The binder, a nanobody, covered a patch of a bacterial ASCH domain-containing protein where a helix runs into a glycine-containing loop, flanked by another loop and a short helical stretch. The structures here were computed, and every change in binding reflects how a structure prediction model judged the interface, not a measurement.

Target sequence: MKKYPAISIVSPNGENIARGIKTIEVRSWKPTIDLNTDLVIVENEIFLRGLGQTDPNARAVAIVKIRNIREFTEDDIQAACASYWQEGYYSWELYDIRPLSTKPKVMAKRGIYEVSI

Starting nanobody: QVQLQESGGGLVQAGGSLRLSCAASGRTDSIFYMGWFRQAPGKEREFVAAIFSRNDSTNYADSVKGRFTISRDNAKNTVYLQMNSLKPEDTAVYYCAARALTSTGRNQLYWGQGTQVTVSS

Computed backbone of the complex, before any changes:
């Protein structure tokens, strides 16, 4: 098993990354990991709202890299699979997308955390 | 800037096989993803299969796993969908899709015109 940084994304947007439909992740914050490093996408069913909330039934669906972080714009809505645009958000441009067919079960957490898969 | 042309559709009996092809032309050097979607009458377009050109990783919809195989010929900028054990539920217009970077570096999704697949019982 290998350790990776991970982020959680509520269903179905993790699978949308694995399917190539979504290539931009939108957050109000910038990632603390270096660009061009492996990042595991964990898909969970519930929105994690509070500090310390977890979802033990989430699955790792893809490994990606972040190419660039820039301001979210209306042109990003479709690639982000977003419902609308809002000022103050960042677009994390994803690349080197590697779907995980085994979809190993992991515990989803808020922010960037570590998983072993 | 990228044009996609599907071929290989047609009428087939349940249990039969078809092979779809999608040829890309234009600015093909920036393509990093090709995939297949399908749309039955009155339904939304749904994902079928994809291949990522950087690593040749593949992904399949659950409904087609084990029956469909996506593959790629890099020399010809062509992807294939081998469809085996076809079912009437696979009847749809099949669309090729590609993601490529525009001249300004933005990620753009391109679509083909579609090819009809009809599976009769």
């Amino acid at each position: 098993m290998k350790k990776y940084p991970a982020i959680s994304i509520v269903s179905p947007n993790g699978e949308n990354i694995a399917r190539g439909i979504k290539t931009i992740e939108v957050r109000s914050w910038k990632p603390t990991i270096d660009l061009n490093t492996d990042l595991v996408i964990v898909e969970n069913e519930i929105f994690l709202r509070g500090l310390g909330q977890t979802d033990p039934n989430a699955r790792a669906v893809a490994i990606v890299k972040i190419r660039n972080i820039r301001e979210f714009t209306e042109d990003d809505i479709q690639a982000a699979c977003a419902s609308y645009w809002q000022e103050g958000y960042y677009s994390w441009e994803l690349y080197d997308i590697r779907p995980l067919s085994t979809k190993p079960k992991v515990m989803a957490k808020r922010g960037i955390y570590e998983v072993s898969i | 800037q990228v044009q996609l042309q599907e071929s290989g559709g047609g009428l087939v009996q349940a249990g039969g096989s078809l092979r779809l092809s999608c040829a890309a032309s234009g600015r093909t050097d920036s393509i990093f993803y090709m995939g297949w979607f399908r749309q039955a009458p009155g339904k939304e377009r749904e994902f079928v299969a994809a291949i990522f050109s950087r690593n040749d990783s593949t992904n399949y919809a659950d409904s087609v796993k084990g029956r469909f195989t996506i593959s790629r010929d890099n020399a010809k900028n062509t992807v294939y969908l081998q469809m085996n054990s076809l079912k009437p539920e696979d009847t749809a217009v099949y669309y090729c899709a590609a993601r490529a970077l525009t001249s300004t570096g933005r990620n753009q999704l391109y679509w083909g015109q579609g090819t009809q697949v009809t599976v009769s019982s």

Numbering runs sequentially along each chain, not by an antibody scheme. At the start, the binder's Tyr33, Phe37, Phe47 and Arg99 gathered around the target's Arg19 to Thr23, while its second binding loop, CDR2, lay along the target's Asp96 to Pro99. Each variant was made by editing the baseline, the best binder so far, and compared with it.

## Variant 1: position 99

Changing arginine 99 to tyrosine gave a far poorer predicted binder. From CDR3, Arg99 had hydrogen-bonded to the backbone of the target's Gly20 and Ile21 and rested against Thr23. A rigid phenol probably could not replace that long, flexible donor, and no reliable binding pose emerged.

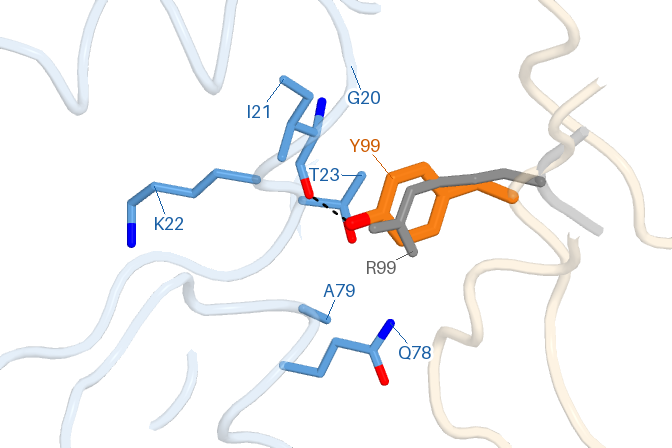
Arginine 99 to tyrosine near the target's Gly20, Ile21 and Thr23, with the old side chain gray, the new one orange and target residues blue. In every panel, a dashed line is a polar contact in that particular model; the discussion ignores those that don't recur across predictions.

## Variant 2: position 53

Serine 53 to leucine outperformed the baseline in silico and was kept. Neither side chain at this CDR2 position touched the target consistently, but neighboring Phe52 gained packing against the target's Ala18. Leucine may have helped indirectly by shaping the loop.

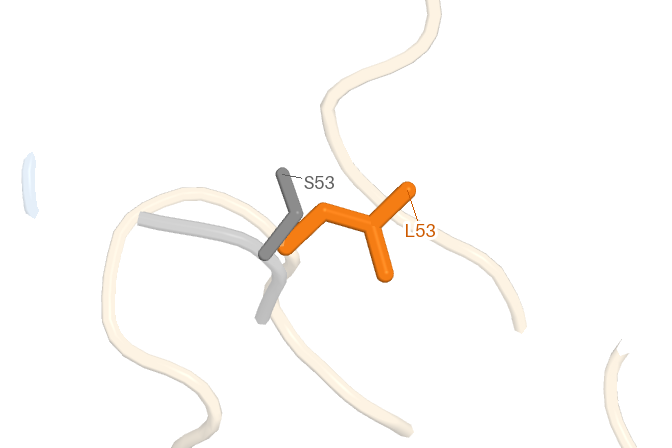
Serine 53 to leucine, with no target residue near enough to be drawn.

## Variant 3: positions 33 and 109

Tyrosine 33 to leucine, with leucine 109 to phenylalanine, ranked far worse. Tyr33, in CDR1, had hydrogen-bonded to the target's Arg19 backbone and lain against Arg19 and Gly20, whereas Leu109 in CDR3 only grazed Gln78. The pose became uncertain. Leucine's lack of a ring or polar group is a plausible cause, though the edits were not separated.

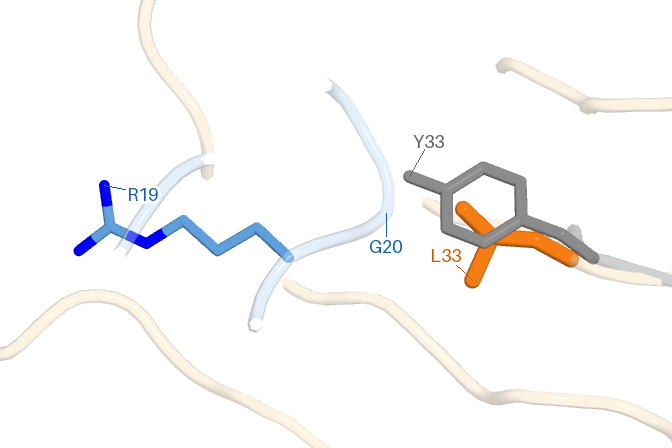
Tyrosine 33 to leucine beside the target's Arg19 and Gly20.

## Variant 4: positions 50 and 54

Together, alanine 50 to tyrosine and arginine 54 to serine were predicted to weaken binding greatly. In CDR2, Ala50 had brushed the target's Arg19, and Arg54 had formed a salt bridge with Asp96. Crowding at 50 or the lost charge pair could explain why the model could no longer place the binder.

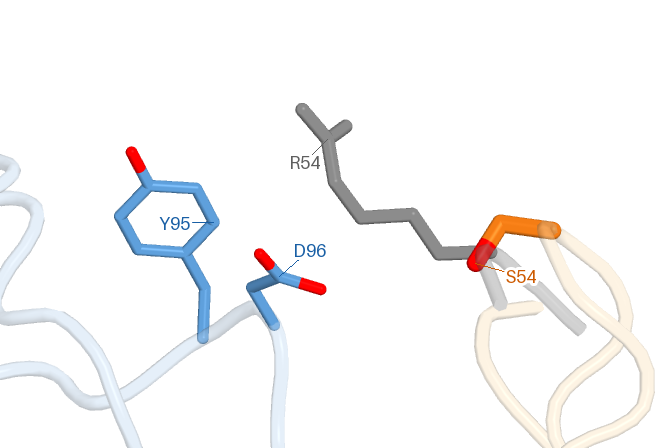
Arginine 54 to serine, overlaid on the earlier pose, near the target's Tyr95 and Asp96.

## Variant 5: positions 33 and 50

A variant combining tyrosine 33 to serine with alanine 50 to tyrosine underperformed badly in silico. It removed a ring that had covered the target's Arg19 and Gly20 and added one at a nearby position. No dependable pose resulted, so the new ring evidently did not substitute for the old.

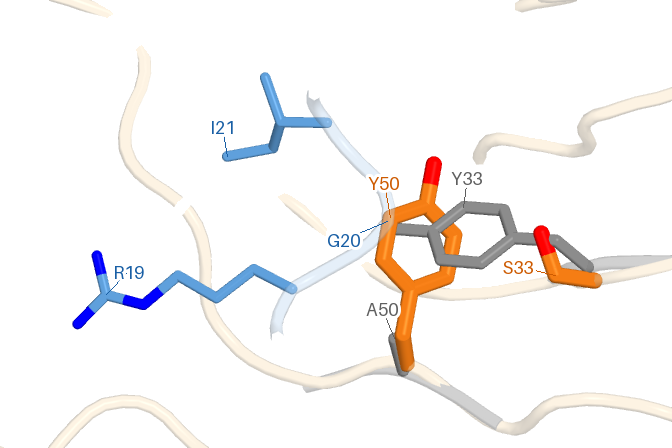
Tyrosine 33 to serine and alanine 50 to tyrosine, overlaid on the earlier pose, by the target's Arg19, Gly20 and Ile21.

## Variant 6: position 107

Asparagine 107 to arginine was expected to reduce affinity. Asn107, in CDR3, had hydrogen-bonded to the target's Thr23. Arginine reached further, bonding to the backbone of Thr23 and Leu94 and leaning on Thr23, Ile24 and Glu93. However, it also brought positive charge close to the target's Arg67, and repulsion may have outweighed the added contact.

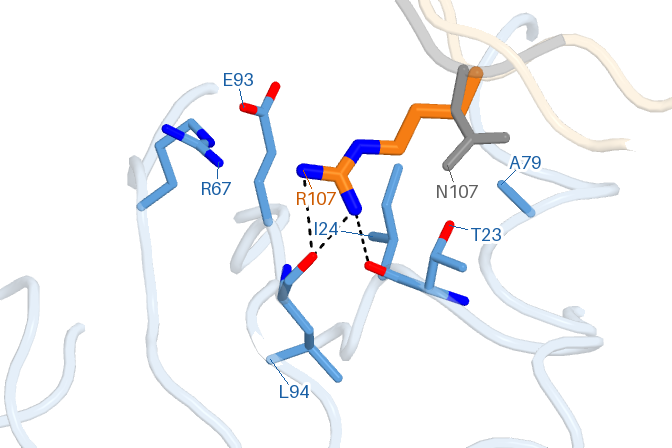
Arginine replacing asparagine 107 among the target's Thr23, Arg67, Glu93 and Leu94.

## Variant 7: position 33

On its own, tyrosine 33 to glutamate ranked far worse. An acid might seem a natural partner for the target's Arg19, but Tyr33 had bonded to that residue's backbone and supplied a flat packing surface. Glutamate offered neither a ring nor a hydrogen-bond donor, which may explain why the pose was lost.

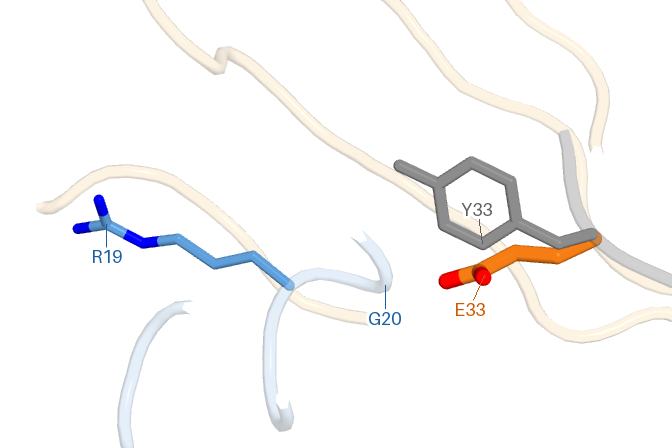
Tyrosine 33 to glutamate, overlaid on the earlier pose, beside the target's Arg19 and Gly20.

## Variant 8: positions 33 and 99

Tyrosine 33 to tryptophan plus arginine 99 to asparagine made a poorer predicted binder. Trp33 kept the bond to the target's Arg19 backbone but packed only on Gly20. The shorter Asn99 still bonded to the Gly20 backbone, yet missed Ile21 and Thr23.

Elsewhere, the binder's Phe47 met the target's Ile21, and Asn59 moved its packing from Pro99 to Arg19. The binder's Asn55 lost its bonds to Asp96 and Ile97, suggesting a shift that either edit could have caused.

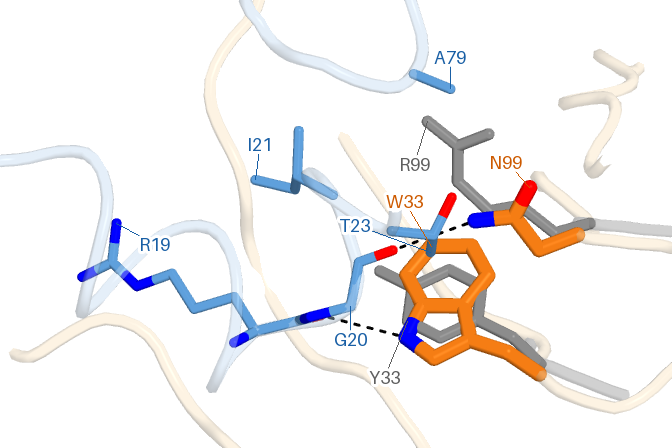
Tyrosine 33 to tryptophan and arginine 99 to asparagine around the target's Arg19, Gly20, Ile21 and Thr23.

## Variant 9: position 107

Asparagine 107 to isoleucine was predicted to weaken binding sharply. The branched, nonpolar side chain could not maintain the hydrogen bond to the target's Thr23, and the model found no convincing pose. The position appeared to need a polar group.

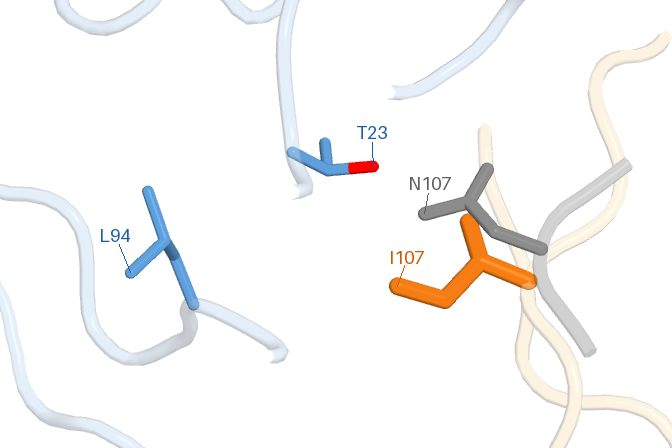
Asparagine 107 to isoleucine near the target's Thr23 and Leu94.

## Variant 10: positions 52 and 109

With phenylalanine 52 to alanine and leucine 109 to isoleucine, the binder ranked far worse. Phe52 had spanned the target's Ala18, Gly20, Ile97 and Pro99, a nonpolar patch that a methyl group could hardly cover. That seems the likelier reason for the unresolved pose, though the edit near the target's Gln78 may have contributed.

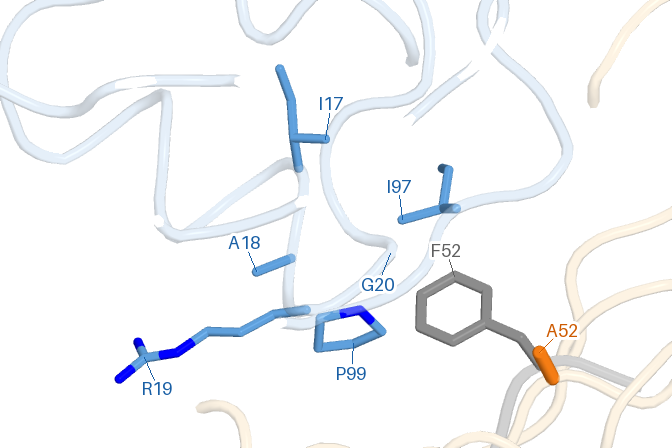
Phenylalanine 52 to alanine, overlaid on the earlier pose, facing the target's Ala18, Gly20, Ile97 and Pro99.

## Variant 11: position 52

Phenylalanine 52 to tryptophan was expected to reduce affinity substantially. The indole still lay against the target's Gly20, Ile97 and Pro99, and traded packing on Ala18 for a backbone hydrogen bond. But the binder's Arg54 lost hold of Asp96, and Asn55 let go of the Ile97 backbone. The larger ring may have pushed CDR2 out of place.

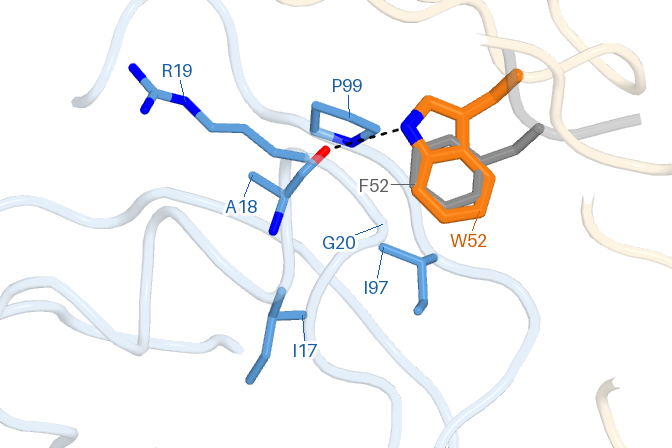
Phenylalanine 52 to tryptophan among the target's Ala18, Gly20, Ile97 and Pro99.

## Variant 12: positions 54 and 104

Arginine 54 to serine, paired with threonine 104 to serine, ranked far better, and both edits entered the baseline. Ser54 gave up the salt bridge and only skimmed the target's Asp96, while CDR3 position 104 had no lasting contact before or after. The binder's Arg99 gained a hydrogen bond to the target's Gln78.

These contacts do not fully explain so large a gain, and neither edit can take the credit alone. The salt bridge was dispensable here, which points to Tyr50 as the likelier problem in variant 4.

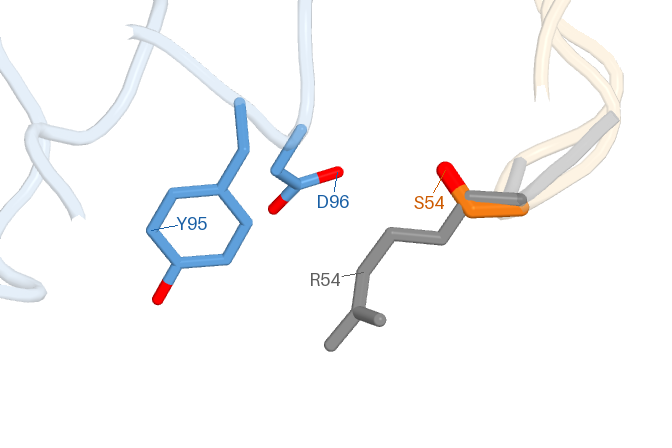
Arginine 54 to serine beside the target's Tyr95 and Asp96.

## Variant 13: positions 33 and 58

Tyrosine 33 to glutamine with threonine 58 to valine yielded a much poorer predicted binder. Thr58, in CDR2, had made only glancing contact with the target's Pro99. Glutamine can donate a hydrogen bond, so the absence of a credible pose hints that Tyr33's ring mattered too, although Val58 was not tested separately.

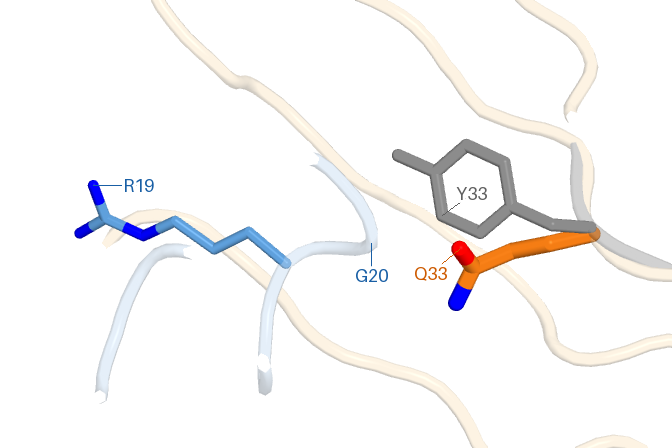
Tyrosine 33 to glutamine, overlaid on the earlier pose, near the target's Arg19 and Gly20.

## Variant 14: positions 50 and 109

Alanine 50 to asparagine and leucine 109 to glutamine together underperformed by a wide margin in silico. The original residues had only lightly touched the target's Arg19 and Gln78, respectively, yet the pose became unreliable. Those contacts explain little, though polar amides may have disturbed the binder's own packing.

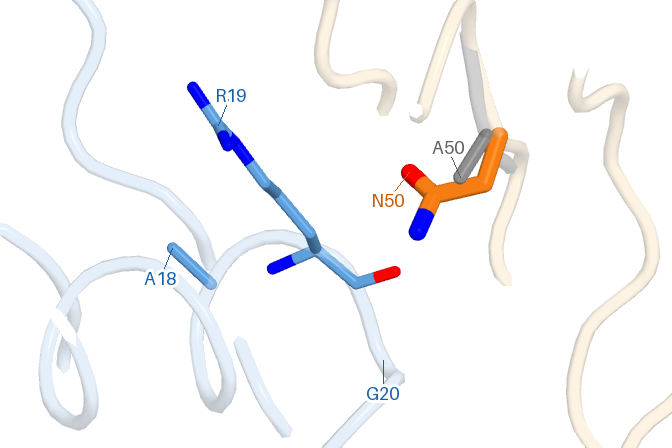
Alanine 50 to asparagine, overlaid on the earlier pose, near the target's Ala18, Arg19 and Gly20.

## Variant 15: positions 55 and 58

Asparagine 55 to alanine, alongside threonine 58 to leucine, ranked worse. Asn55 had tied CDR2 to the target through hydrogen bonds with Asp96 and the Ile97 backbone, and alanine made no consistent contact. Leu58 grazed the target's Pro99 just as threonine had, so the missing amide was the more probable cause.

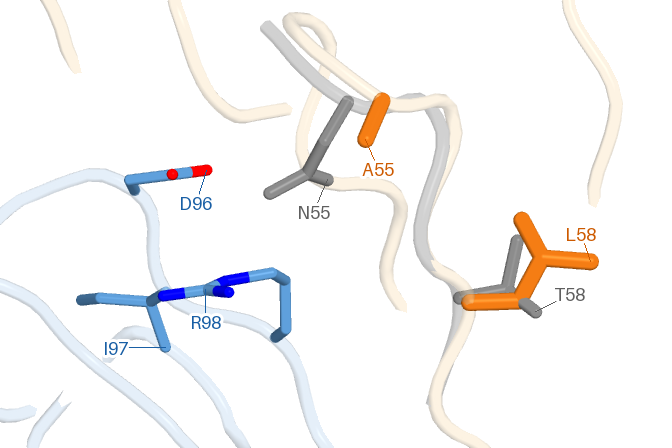
Asparagine 55 to alanine and threonine 58 to leucine, with the target's Asp96, Ile97 and Arg98.

## Variant 16: position 107

Asparagine 107 to aspartate was predicted to strengthen binding and was carried forward. Similar in shape, aspartate preserved the hydrogen bond to the target's Thr23, and the binder's Arg99 now bonded to Thr23 as well. The negative charge may have helped orient Arg99, or suited a region where arginine had approached the target's Arg67.

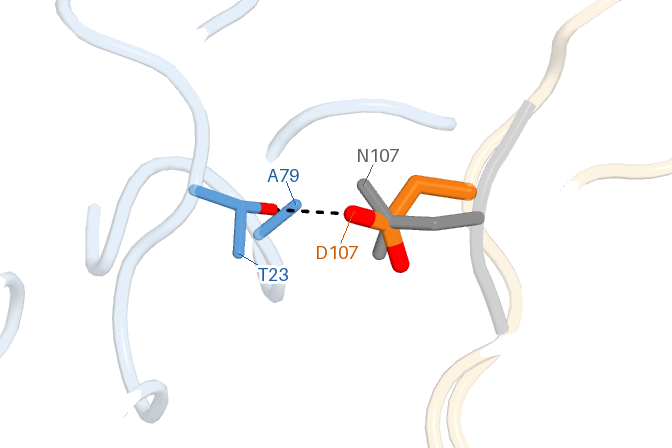
Asparagine 107 to aspartate by the target's Thr23 and Ala79.

## Variant 17: positions 59 and 101

The pairing of asparagine 59 to phenylalanine with leucine 101 to threonine was expected to reduce affinity greatly. Asn59, in CDR2, had bonded to the target's Ala18 backbone and rested on Pro99, while Leu101 in CDR3 just reached Arg67. A bulky ring unable to make that bond could account for the uncertain pose, but Thr101 may share the blame.

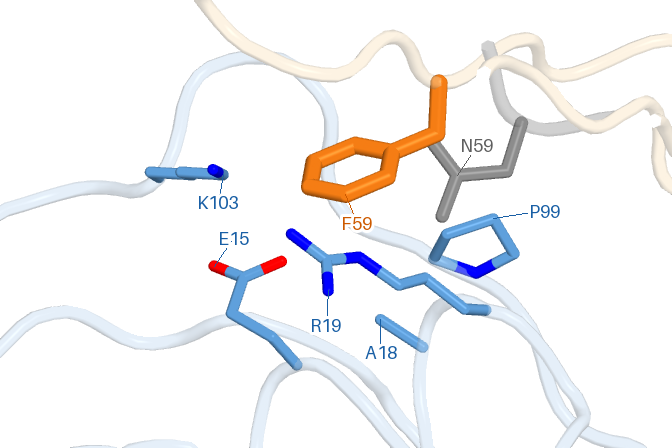
Asparagine 59 to phenylalanine near the target's Ala18, Arg19 and Pro99.

## Variant 18: position 54

Serine 54 to threonine ranked about level with the baseline, so serine stayed. Each small hydroxyl-bearing side chain made only marginal contact with the target's Asp96, and the extra methyl group apparently had little to act on.

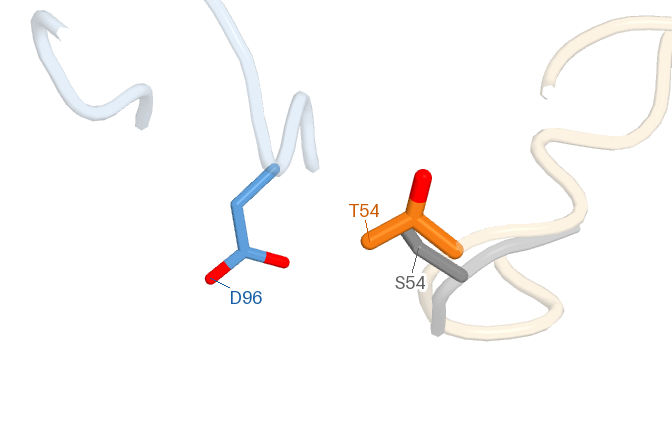
Serine 54 to threonine next to the target's Asp96.

## Variant 19: positions 50 and 52

Alanine 50 to leucine with phenylalanine 52 to leucine fell far short of the baseline in silico, and no trustworthy pose remained. The edits added bulk near the target's Arg19 and removed the ring between Ala18 and Pro99. Either could have spoiled the fit, even though both positions stayed hydrophobic.

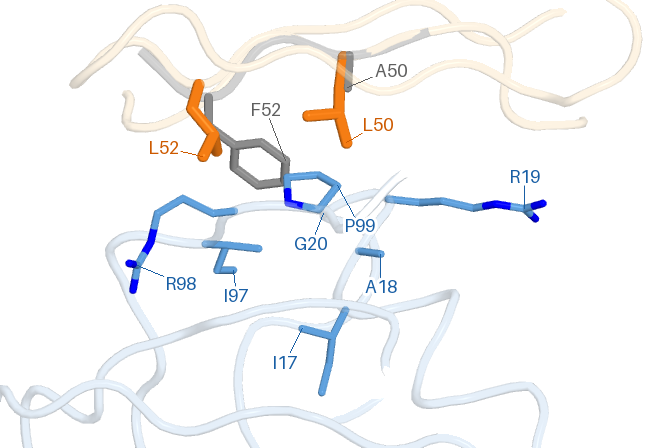
Alanine 50 to leucine and phenylalanine 52 to leucine, overlaid on the earlier pose, near the target's Ala18, Arg19, Ile97 and Pro99.

## The resulting design

The best design was variant 16, which ranked far better than the start and had a confidently modelled interface. It carried serine 53 to leucine, arginine 54 to serine, threonine 104 to serine and asparagine 107 to aspartate.

Final nanobody: QVQLQESGGGLVQAGGSLRLSCAASGRTDSIFYMGWFRQAPGKEREFVAAIFLSNDSTNYADSVKGRFTISRDNAKNTVYLQMNSLKPEDTAVYYCAARALTSSGRDQLYWGQGTQVTVSS

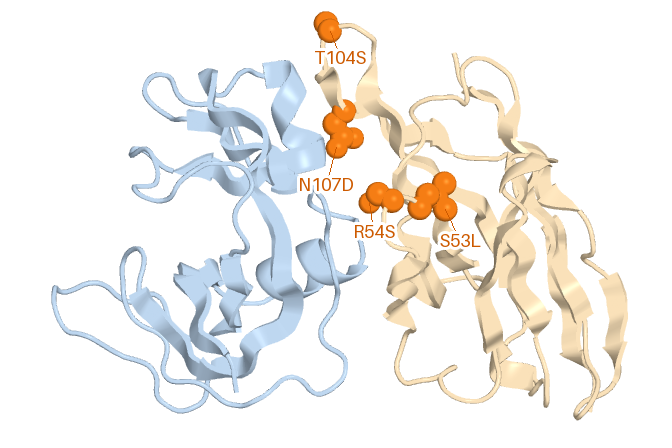
The final complex, with the target pale blue, the binder pale orange and side chains that differ from the start as orange spheres.

## What this target wants

The predictions favored a binder that gripped the target's Ala18 to Thr23 stretch with rings and hydrogen bonds, many to its backbone. They favored tyrosine at 33 over Arg19 and Gly20, phenylalanine at 52 reaching across to Ile97 and Pro99, and arginine at 99 bonding to Ile21, Thr23 and Gln78. A short polar side chain at 107, preferably aspartate, suited Thr23.

Around this core, the binder's Asn55 bonded to the target's Asp96 and Ile97, and Asn59 to Ala18. Framework residues Phe37 and Phe47 covered Ile21 and Arg19, while CDR3's Arg106 paired with Asp75 and Leu109 lay against Gln78. Away from the main contacts, the predictions favored leucine at 53, and a small hydroxyl-bearing residue at 54 together with serine at 104.

They disfavored glutamate at 33, tryptophan at 52, tyrosine at 99, and arginine or isoleucine at 107. Removing the ring at 33 or 52, enlarging Ala50, or replacing Asn55, Asn59 or Leu109 also looked unfavorable, although that evidence came mostly from paired edits.